# Fitting an antibody to ATP synthase subunit epsilon

A lone phenylalanine stands out at this site on the F0F1 ATP synthase epsilon subunit from Micrococcales. It is the only aromatic residue in a patch of largely hydrophobic strands bordered by polar loops. The binder is an antibody Fv, and all the structures and binding effects described here come from computation, not from experiment.

Target: MAAVLNVEVVSRESVVWQGEAKYVRARTAAGDIGVMAGHQPTLALLSEDGELVIDPVDGERKTARLHEGFLTVSNNRVVIAAKSADI

Starting antibody: VH: EVQLQQSGPELVKPGASVKISCKASGYTFSDYAMNWVKQSHGKNLEWIGLIIPFFDFPRYNQKFKGKATLTVDKSSRTAYMELLSLTSEDSAVYYCARISFGQVVVDVWGAGTTVTVSS VL: DIQMTQTTSSLSASLGDRVTISCRASQDIQNNLHWYQQKPDGTVNLLIFYSNKLQSGVPSRFSGSGSGTDYSLTISNLEQEDIATYFCQQFNGFEMTFGGGTKLEIK

Folding the sequences together gives this model.
């Protein structure tokens, strides 16, 4: 089996989405970050208002707007924490 | 000369709360988030939580939810941790430590704040 | 959860010795392993990041190695100021996870 990302999108109140994904893209202050399995450890400050794209292993691409947050990846675990996320 | 200046030692009674501070200087405050770490018995290190200064957006170790509250005052470049409902198990040294956005590296620690809970 | 193990809690060595401190992760952490020195006064300094990268200002007698689950910190030519407790650390998401520490004493 190909390695996958374990993704969690959280708001202040709850887990908004979690699942396995092939790819995640988010907008940072320095530009877009694209994450696939094997991505180096990263902590990224997301832009104040920006697009999040998730390609789940099963299902259609998910697109959301994030408002204030950050993304961390390590060991194929991606955590995206935002004050609000419209998925 | 990056510095994280922590407030002085605290001697407090069980059931009380305490708020300790971590003042940052010598760097661009917005380029880093602030971690808090507990050291029990001079040995065991436990991560308490992380706060992003400009979003007032704390994330906690589940073990410390309800015990610790992380805040920041952006204008004074100071991070705070409040500990609630203190017991003897909260007696420890507490550190603040910064982590850069971009790389996942914690490169500067405060000197620590000793909290002693005694009756 | 990823557990970090430093099986040696205390280690004695002589000045000038070469000392190796070990750290094991419960799973592959892909070189996401960092080393800290805690001096007796409580001061904590980053020594090594990402397994083998030396932090600025740290003496070159410190080095790191390892991959996968097994990592080591080596101090060559041990000096008096190296009396400290050494912690390994990795990130699980944004959580810091620490080894139990290895206290280094000079004979």
């Amino acid at each position: 089996m190909a390695a996958v990302l374990n993704v969690e999108v959280v708001s202040r109140e709850s887990v908004v989405w979690q699942g396995e994904a092939k790819y995640v893209r988010a907008r940072t202050a320095a530009g877009d970050i694209g994450v696939m399995a094997g991505h180096q450890p990263t902590l990224a400050l997301l832009s104040e208002d920006g697009e999040l794209v998730i390609d789940p292993v099963d299902g259609e691409r998910k697109t959301a707007r994030l408002h204030e947050g950050f993304l961390t990846v390590s060991n194929n675990r991606v955590v995206i924490a935002a004050k609000s996320a419209d998925i | 000369e990056v510095q994280l200046q922590q407030s002085g030692p605290e001697l407090v009674k069980p059931g009380a709360s305490v708020k300790i501070s971590c003042k940052a200087s010598g760097y661009t405050f917005s380029d880093y988030a602030m971690n808090w770490v507990k050291q029990s018995h001079g040995k065991n290190l436990e991560w308490i939580g992380l706060i992003i200064p400009f979003f007032d957006f704390p994330r906690y170790n589940q073990k410390f939810k309800g015990k610790a509250t992380l805040t920041v005052d952006k204008s004074s470049r100071t991070a705070y941790m409040e500990l609630l409902s203190l017991t003897s198990e909260d007696s420890a040294v507490y550190y603040c430590a910064r982590i850069s956005f971009g790389q996942v590296v914690v490169d500067v620690w405060g000197a620590g704040t000793t909290v002693t809970v005694s009756s | 959860d990823i557990q970090m193990t430093q099986t040696t809690s205390s280690l004695s060595a002589s000045l000038g010795d070469r000392v190796t401190i070990s750290c094991r992760a419960s799973q592959d952490i892909q070189n996401n392993l960092h080393w800290y020195q805690q001096k007796p006064d409580g001061t904590v300094n980053l020594l090594i990041f990402y397994s083998n990268k030396l932090q600025s200002g740290v003496p070159s007698r410190f080095s790191g190695s390892g991959s996968g689950t097994d990592y080591s910190l080596t101090i060559s030519n041990l000096e008096q100021e190296d009396i400290a407790t050494y912690f390994c650390q990795q990130f699980n998401g944004f959580e810091m996870t620490f080894g139990g520490g290895t206290k280094l004493e000079i004979k």

Numbering is sequential along each chain. Antibody residues carry a VH or VL prefix, while unprefixed ones, like that phenylalanine, F70, belong to the target. Each mutant is compared with the parent sequence, the best design up to that point.

## VH F101Q

Can glutamine replace the CDR-H3 ring that rests on L43 and L45? The mutation is expected to reduce affinity. No reliable pose emerges, plausibly because a polar amide is a poor partner for two leucines.

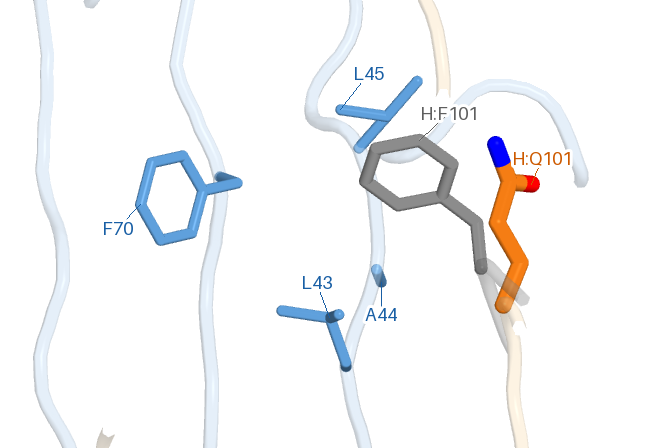
VH F101Q near L43, L45 and F70, with the old side chain gray, the new one orange and target residues blue. Dashes in these pictures mark polar contacts in a single prediction; a bond that most other predictions lack is treated as absent in the text.

## VL G93N and VL F94Y

In CDR-L3, VL G93 grazes T72, S74 and R77, while VL F94 lies against F70, T72 and V79. What happens when they gain an amide and a hydroxyl? Predicted affinity falls sharply, and the complex cannot be modelled with confidence. Either mutation could be responsible.

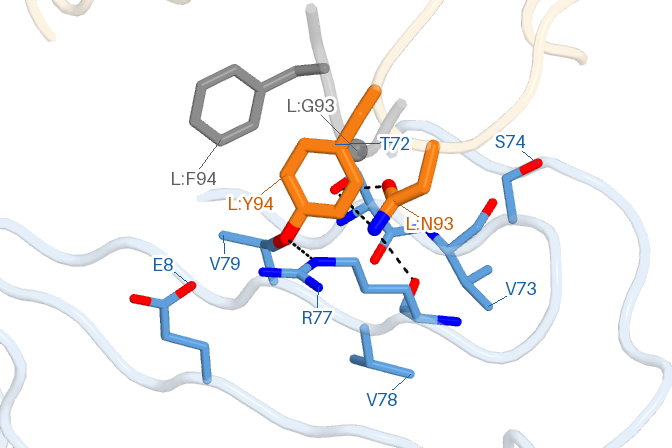
VL G93N and VL F94Y near T72, S74, R77 and V79.

## VH F101I and VL Y50N

VH F101 covers L43 and L45, and VL Y50 in CDR-L2 leans on P41. How do isoleucine and asparagine fare in their places? The modelled interface improves, and this mutant becomes the parent sequence.

VH I101 keeps both leucines and adds A44, while VL N50 makes no lasting contact. VH F54 reaches L45, but VH L50 leaves F70, VH I99 leaves L43, and VL N92 loses its hydrogen bond to R77. This pair alone cannot show which mutation helps.

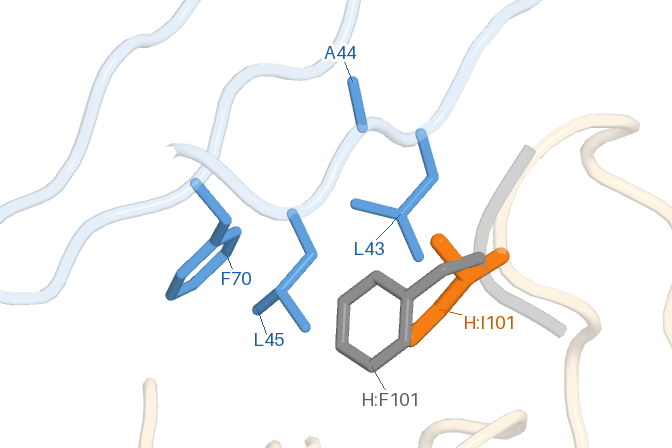
VH F101I beside L43, A44, L45 and F70.

## VH I101F

With VL N50 in place, how does the original ring compare with an isoleucine touching L43, A44 and L45? The reversal is expected to enhance affinity and is carried forward.

The ring holds both leucines, VH L50 and VH I99 regain their contacts, and VL Q30 meets N75, although hydrogen bonds to S74 and N75 disappear. The larger hydrophobe seems to seat the heavy chain better. Only VL Y50N now differs from the start, so it earns credit for the net gain, though the contacts do not explain why.

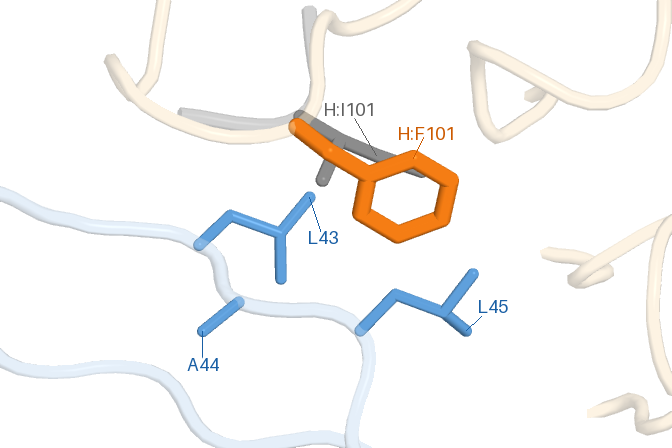
VH I101F beside L43, A44 and L45.

## VH I52V and VH G102N

VH I52 in CDR-H2 touches F70, and VH G102 forms a backbone-to-backbone hydrogen bond with L43. What if the first shrinks and the second gains a side chain? The modelled interface deteriorates badly.

Valine still reaches F70, but asparagine only brushes L43, without the hydrogen bond. A salt bridge from VL D1 to R77 also goes. Close backbone pairing may need glycine, though neither mutation is tested alone.

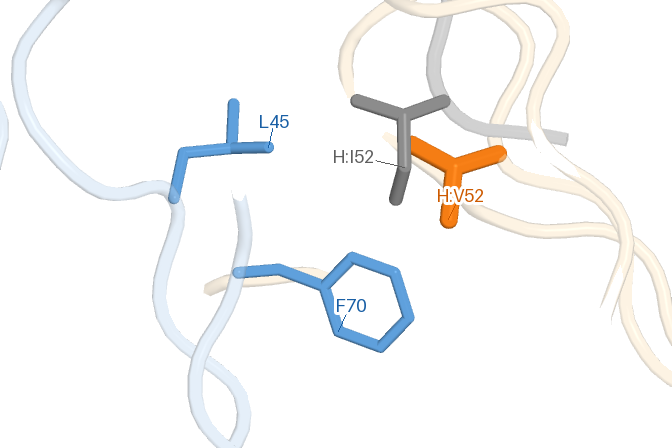
VH I52V near L45 and F70.

## VH F55L and VH R59W

VH F55 lies against L45, E48 and E68, and its backbone hydrogen-bonds to K83. VH R59 bonds to the R12 backbone and rests on F70 and A81. Can leucine and tryptophan do these CDR-H2 jobs? The pair is expected to reduce affinity greatly, and it yields no dependable pose. Losing the ring, the charge or both could be the cause.

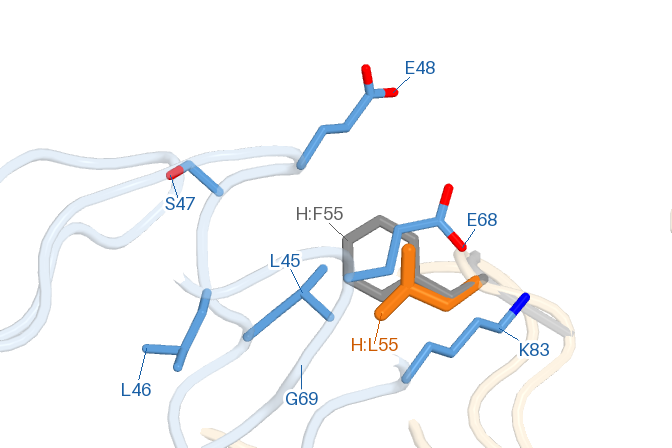
VH F55L, laid onto the parent sequence's pose, near L45, E48, E68 and K83.

## VL G93P and VL F94L

VL G93 now skims T72, R77 and V79, while VL F94 contacts L43, F70, L71, T72, V79 and A81. What do a rigid proline and a smaller hydrophobe do here? Predicted affinity drops steeply.

Proline packs along T72 to S74, R77 and V79, and new polar bonds form with S74 and R77. Leucine, however, keeps only F70 and V79, and the heavy chain loses contacts with L43, F70 and A81. The gains at the edge apparently cannot repay the losses at the hydrophobic center.

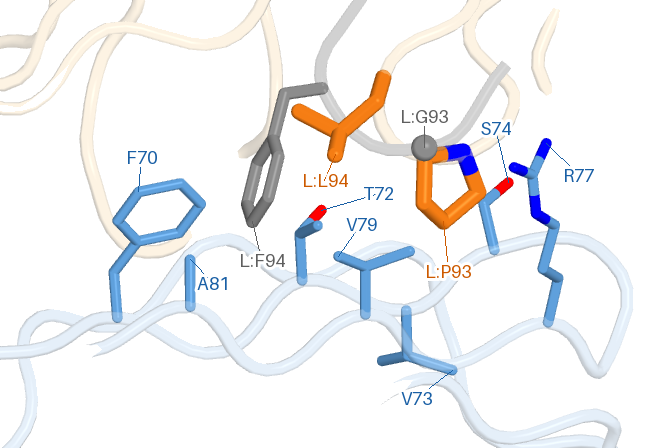
VL F94L and VL G93P near F70, T72, S74, R77 and V79.

## VL I29T and VL G93N

Does it matter if two peripheral residues turn polar? VL I29 in CDR-L1 just reaches N75, and VL G93 lightly touches T72, R77 and V79. The mutant is expected to reduce affinity markedly, and its pose is uncertain. Such faint contacts explain little, so altered loop shape is one possibility.

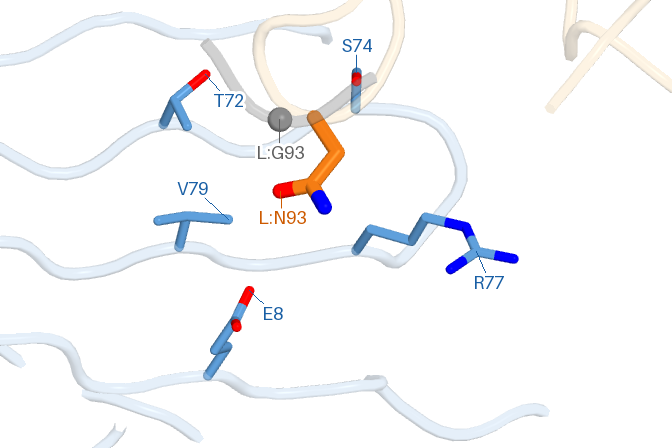
VL G93N near T72, S74, R77 and V79.

## VL F94D

Can aspartate stand in for the ring nestled among L43, F70, V79 and their neighbors? The modelled interface deteriorates severely. Aspartate forms a salt bridge with R77, but the ring's packing vanishes, and VH L50, VH I99 and VH V104 lose contacts too. An ion pair seems poor compensation for uncovering this greasy surface.

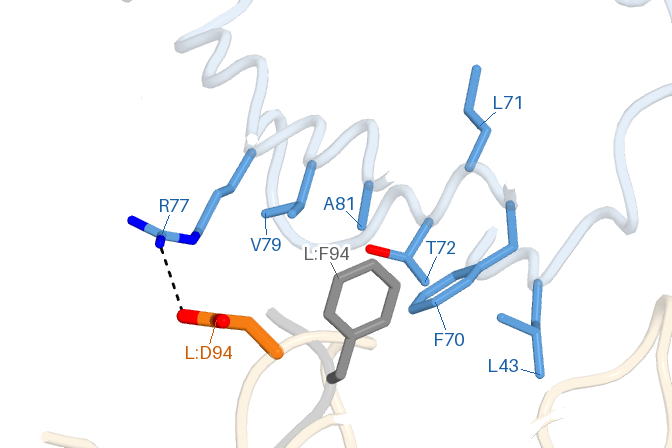
VL F94D near L43, F70, R77 and V79.

## VH D56P and VL F94Y

VH D56 in CDR-H2 grazes K83, and VL F94 sits on the patch around F70. How does proline at the first combine with tyrosine at the second? A large loss of affinity is predicted, with no trustworthy pose. The hydroxyl may fit poorly among nonpolar neighbors, or proline may distort its loop.

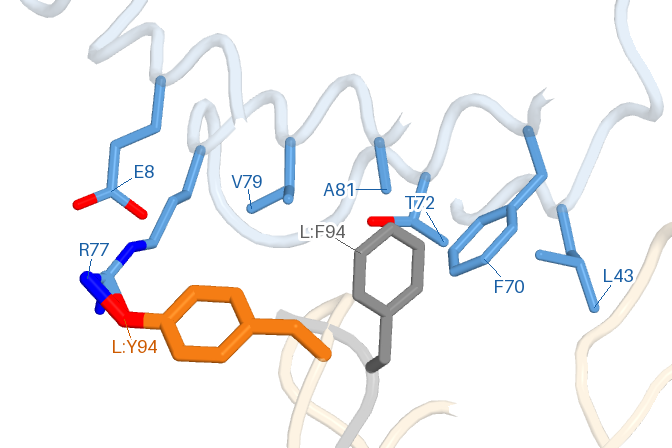
VL F94Y near L43, F70, T72 and V79.

## VH R59Q

Arginine here spans F70, A81 and the R12 backbone. Is a shorter, neutral side chain enough? This mutation is expected to reduce affinity substantially. Glutamine retains only F70, while VH F55 picks up F70 but loses E48 and its bond to K83. Arginine's reach and hydrogen-bonding tip probably help position CDR-H2.

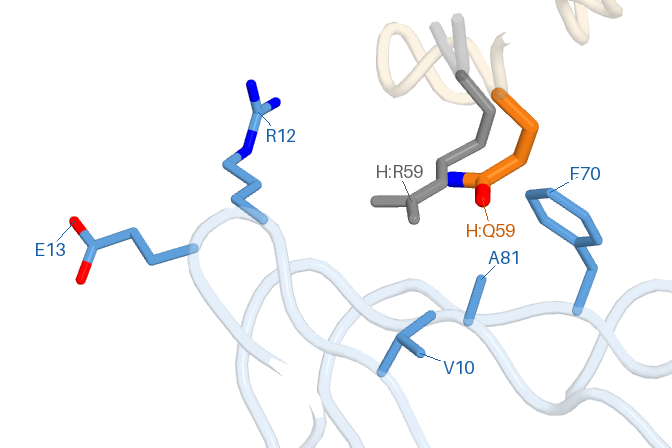
VH R59Q near R12, E13, F70 and A81.

## VH F55Y

What does a hydroxyl do to the ring that meets L45, E48 and E68 and bonds through its backbone to K83? The modelled interface improves, making this mutant the parent sequence.

Tyrosine keeps those contacts and adds hydrogen bonds to the backbone of L46 and E48, while VH R59 gains a salt bridge with E13. The ring lies where a strand meets a loop, which likely lets the hydroxyl find partners without sacrificing packing.

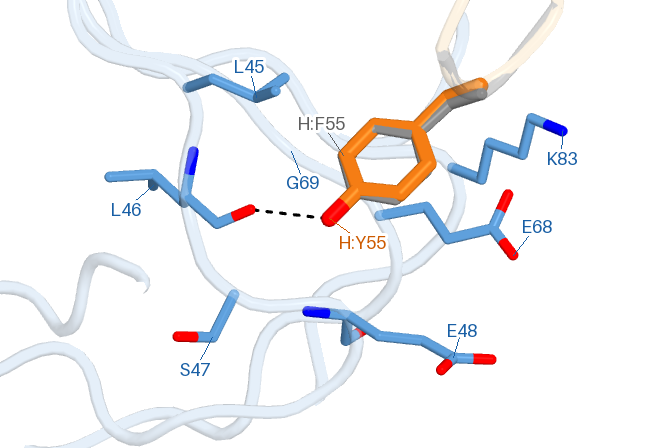
VH F55Y beside L45, L46, E48, E68 and K83.

## VL Q90W

VL Q90 in CDR-L3 makes only glancing contact with N75. What comes of a much bulkier residue? Predicted affinity declines sharply. Tryptophan merely skims S74, N75 and R77. VL N32 gains a bond to S74, but VH Y55 loses E48, and VH R59 loses R12 and A81. The bulk may shift the whole antibody.

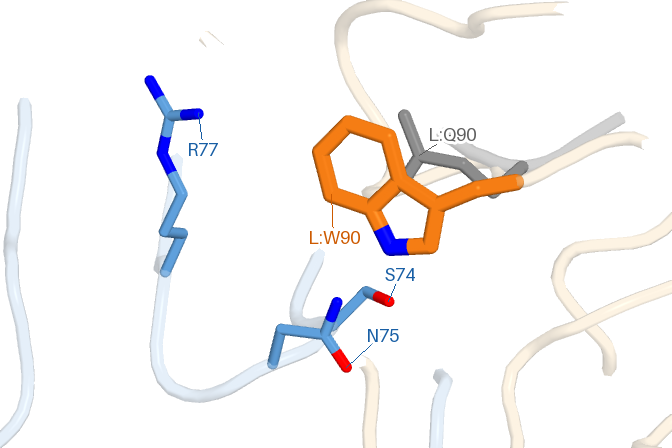
VL Q90W near S74, N75 and R77.

## VL G93N

How does asparagine fare by itself in place of the glycine bordering T72, R77 and V79? It is expected to reduce affinity heavily. It packs against V79, but VH L50 slips off F70, VH I99 slips off L43, and the VL D1 salt bridge breaks. Glycine probably provides clearance or a loop shape that the wider interface needs.

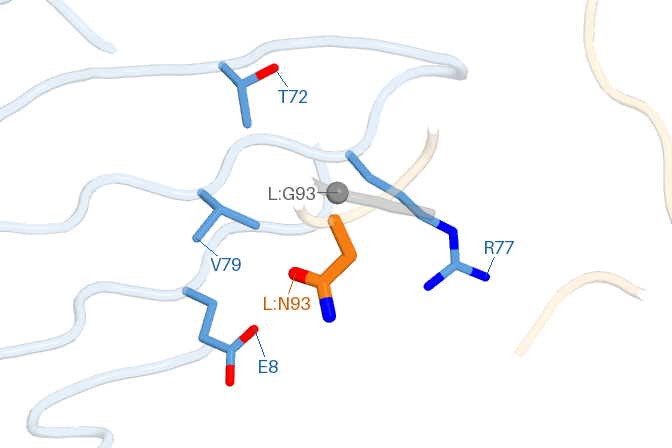
VL G93N near T72, R77 and V79.

## VH D56E and VL G93Y

VH D56 lies at the fringe of K83, and VL G93 at the fringe of T72, R77 and V79. What happens when both grow? The modelled interface deteriorates considerably.

Glutamate finds no stable partner. Tyrosine reaches F70 and T72, but VH L50 loses F70, and the salt bridges from VH R59 and VH K65 to E13 disappear. This fits a need for glycine at VL 93, though the glutamate may contribute.

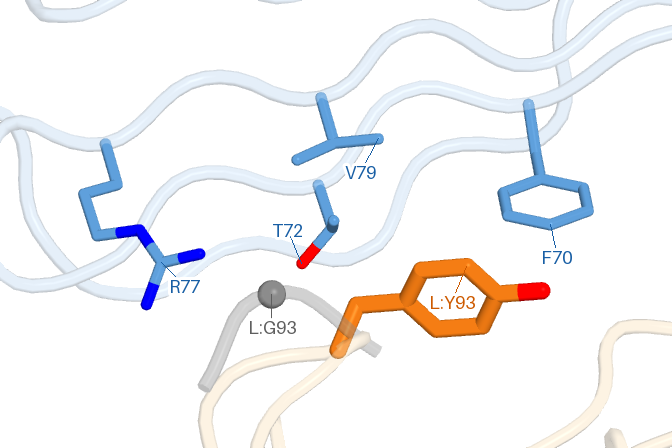
VL G93Y near F70, T72, R77 and V79.

## What this target wants

The best design carries VH F55Y and VL Y50N. Its modelled interface is confident and far better than the starting one.

Final antibody: VH: EVQLQQSGPELVKPGASVKISCKASGYTFSDYAMNWVKQSHGKNLEWIGLIIPFYDFPRYNQKFKGKATLTVDKSSRTAYMELLSLTSEDSAVYYCARISFGQVVVDVWGAGTTVTVSS VL: DIQMTQTTSSLSASLGDRVTISCRASQDIQNNLHWYQQKPDGTVNLLIFNSNKLQSGVPSRFSGSGSGTDYSLTISNLEQEDIATYFCQQFNGFEMTFGGGTKLEIK

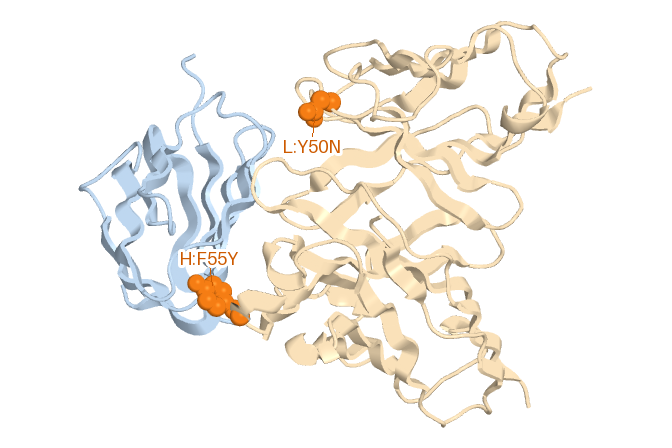
The final complex, with the target pale blue, the antibody pale orange and side chains that differ from the start shown as orange spheres.

The predictions favor hydrophobic cover for L43, L45, F70 and V79, with phenylalanine at VH 101 and VL 94, supported by VH L50, VH I52, VH F57 and VH I99. At the rim, they favor polar groups that also pack: VH Y55 for the backbone of L46 and E48, and VH R59 for R12 and E13. Asparagine is preferred to tyrosine at VL 50.

They also favor keeping glycine at VL 93 and, less certainly, at VH 102, where the backbone pairs with L43. The changes to avoid are polar replacements for the central rings, bulk at VL 90, and new contacts around S74 and R77 that come at the expense of packing on L43 and F70.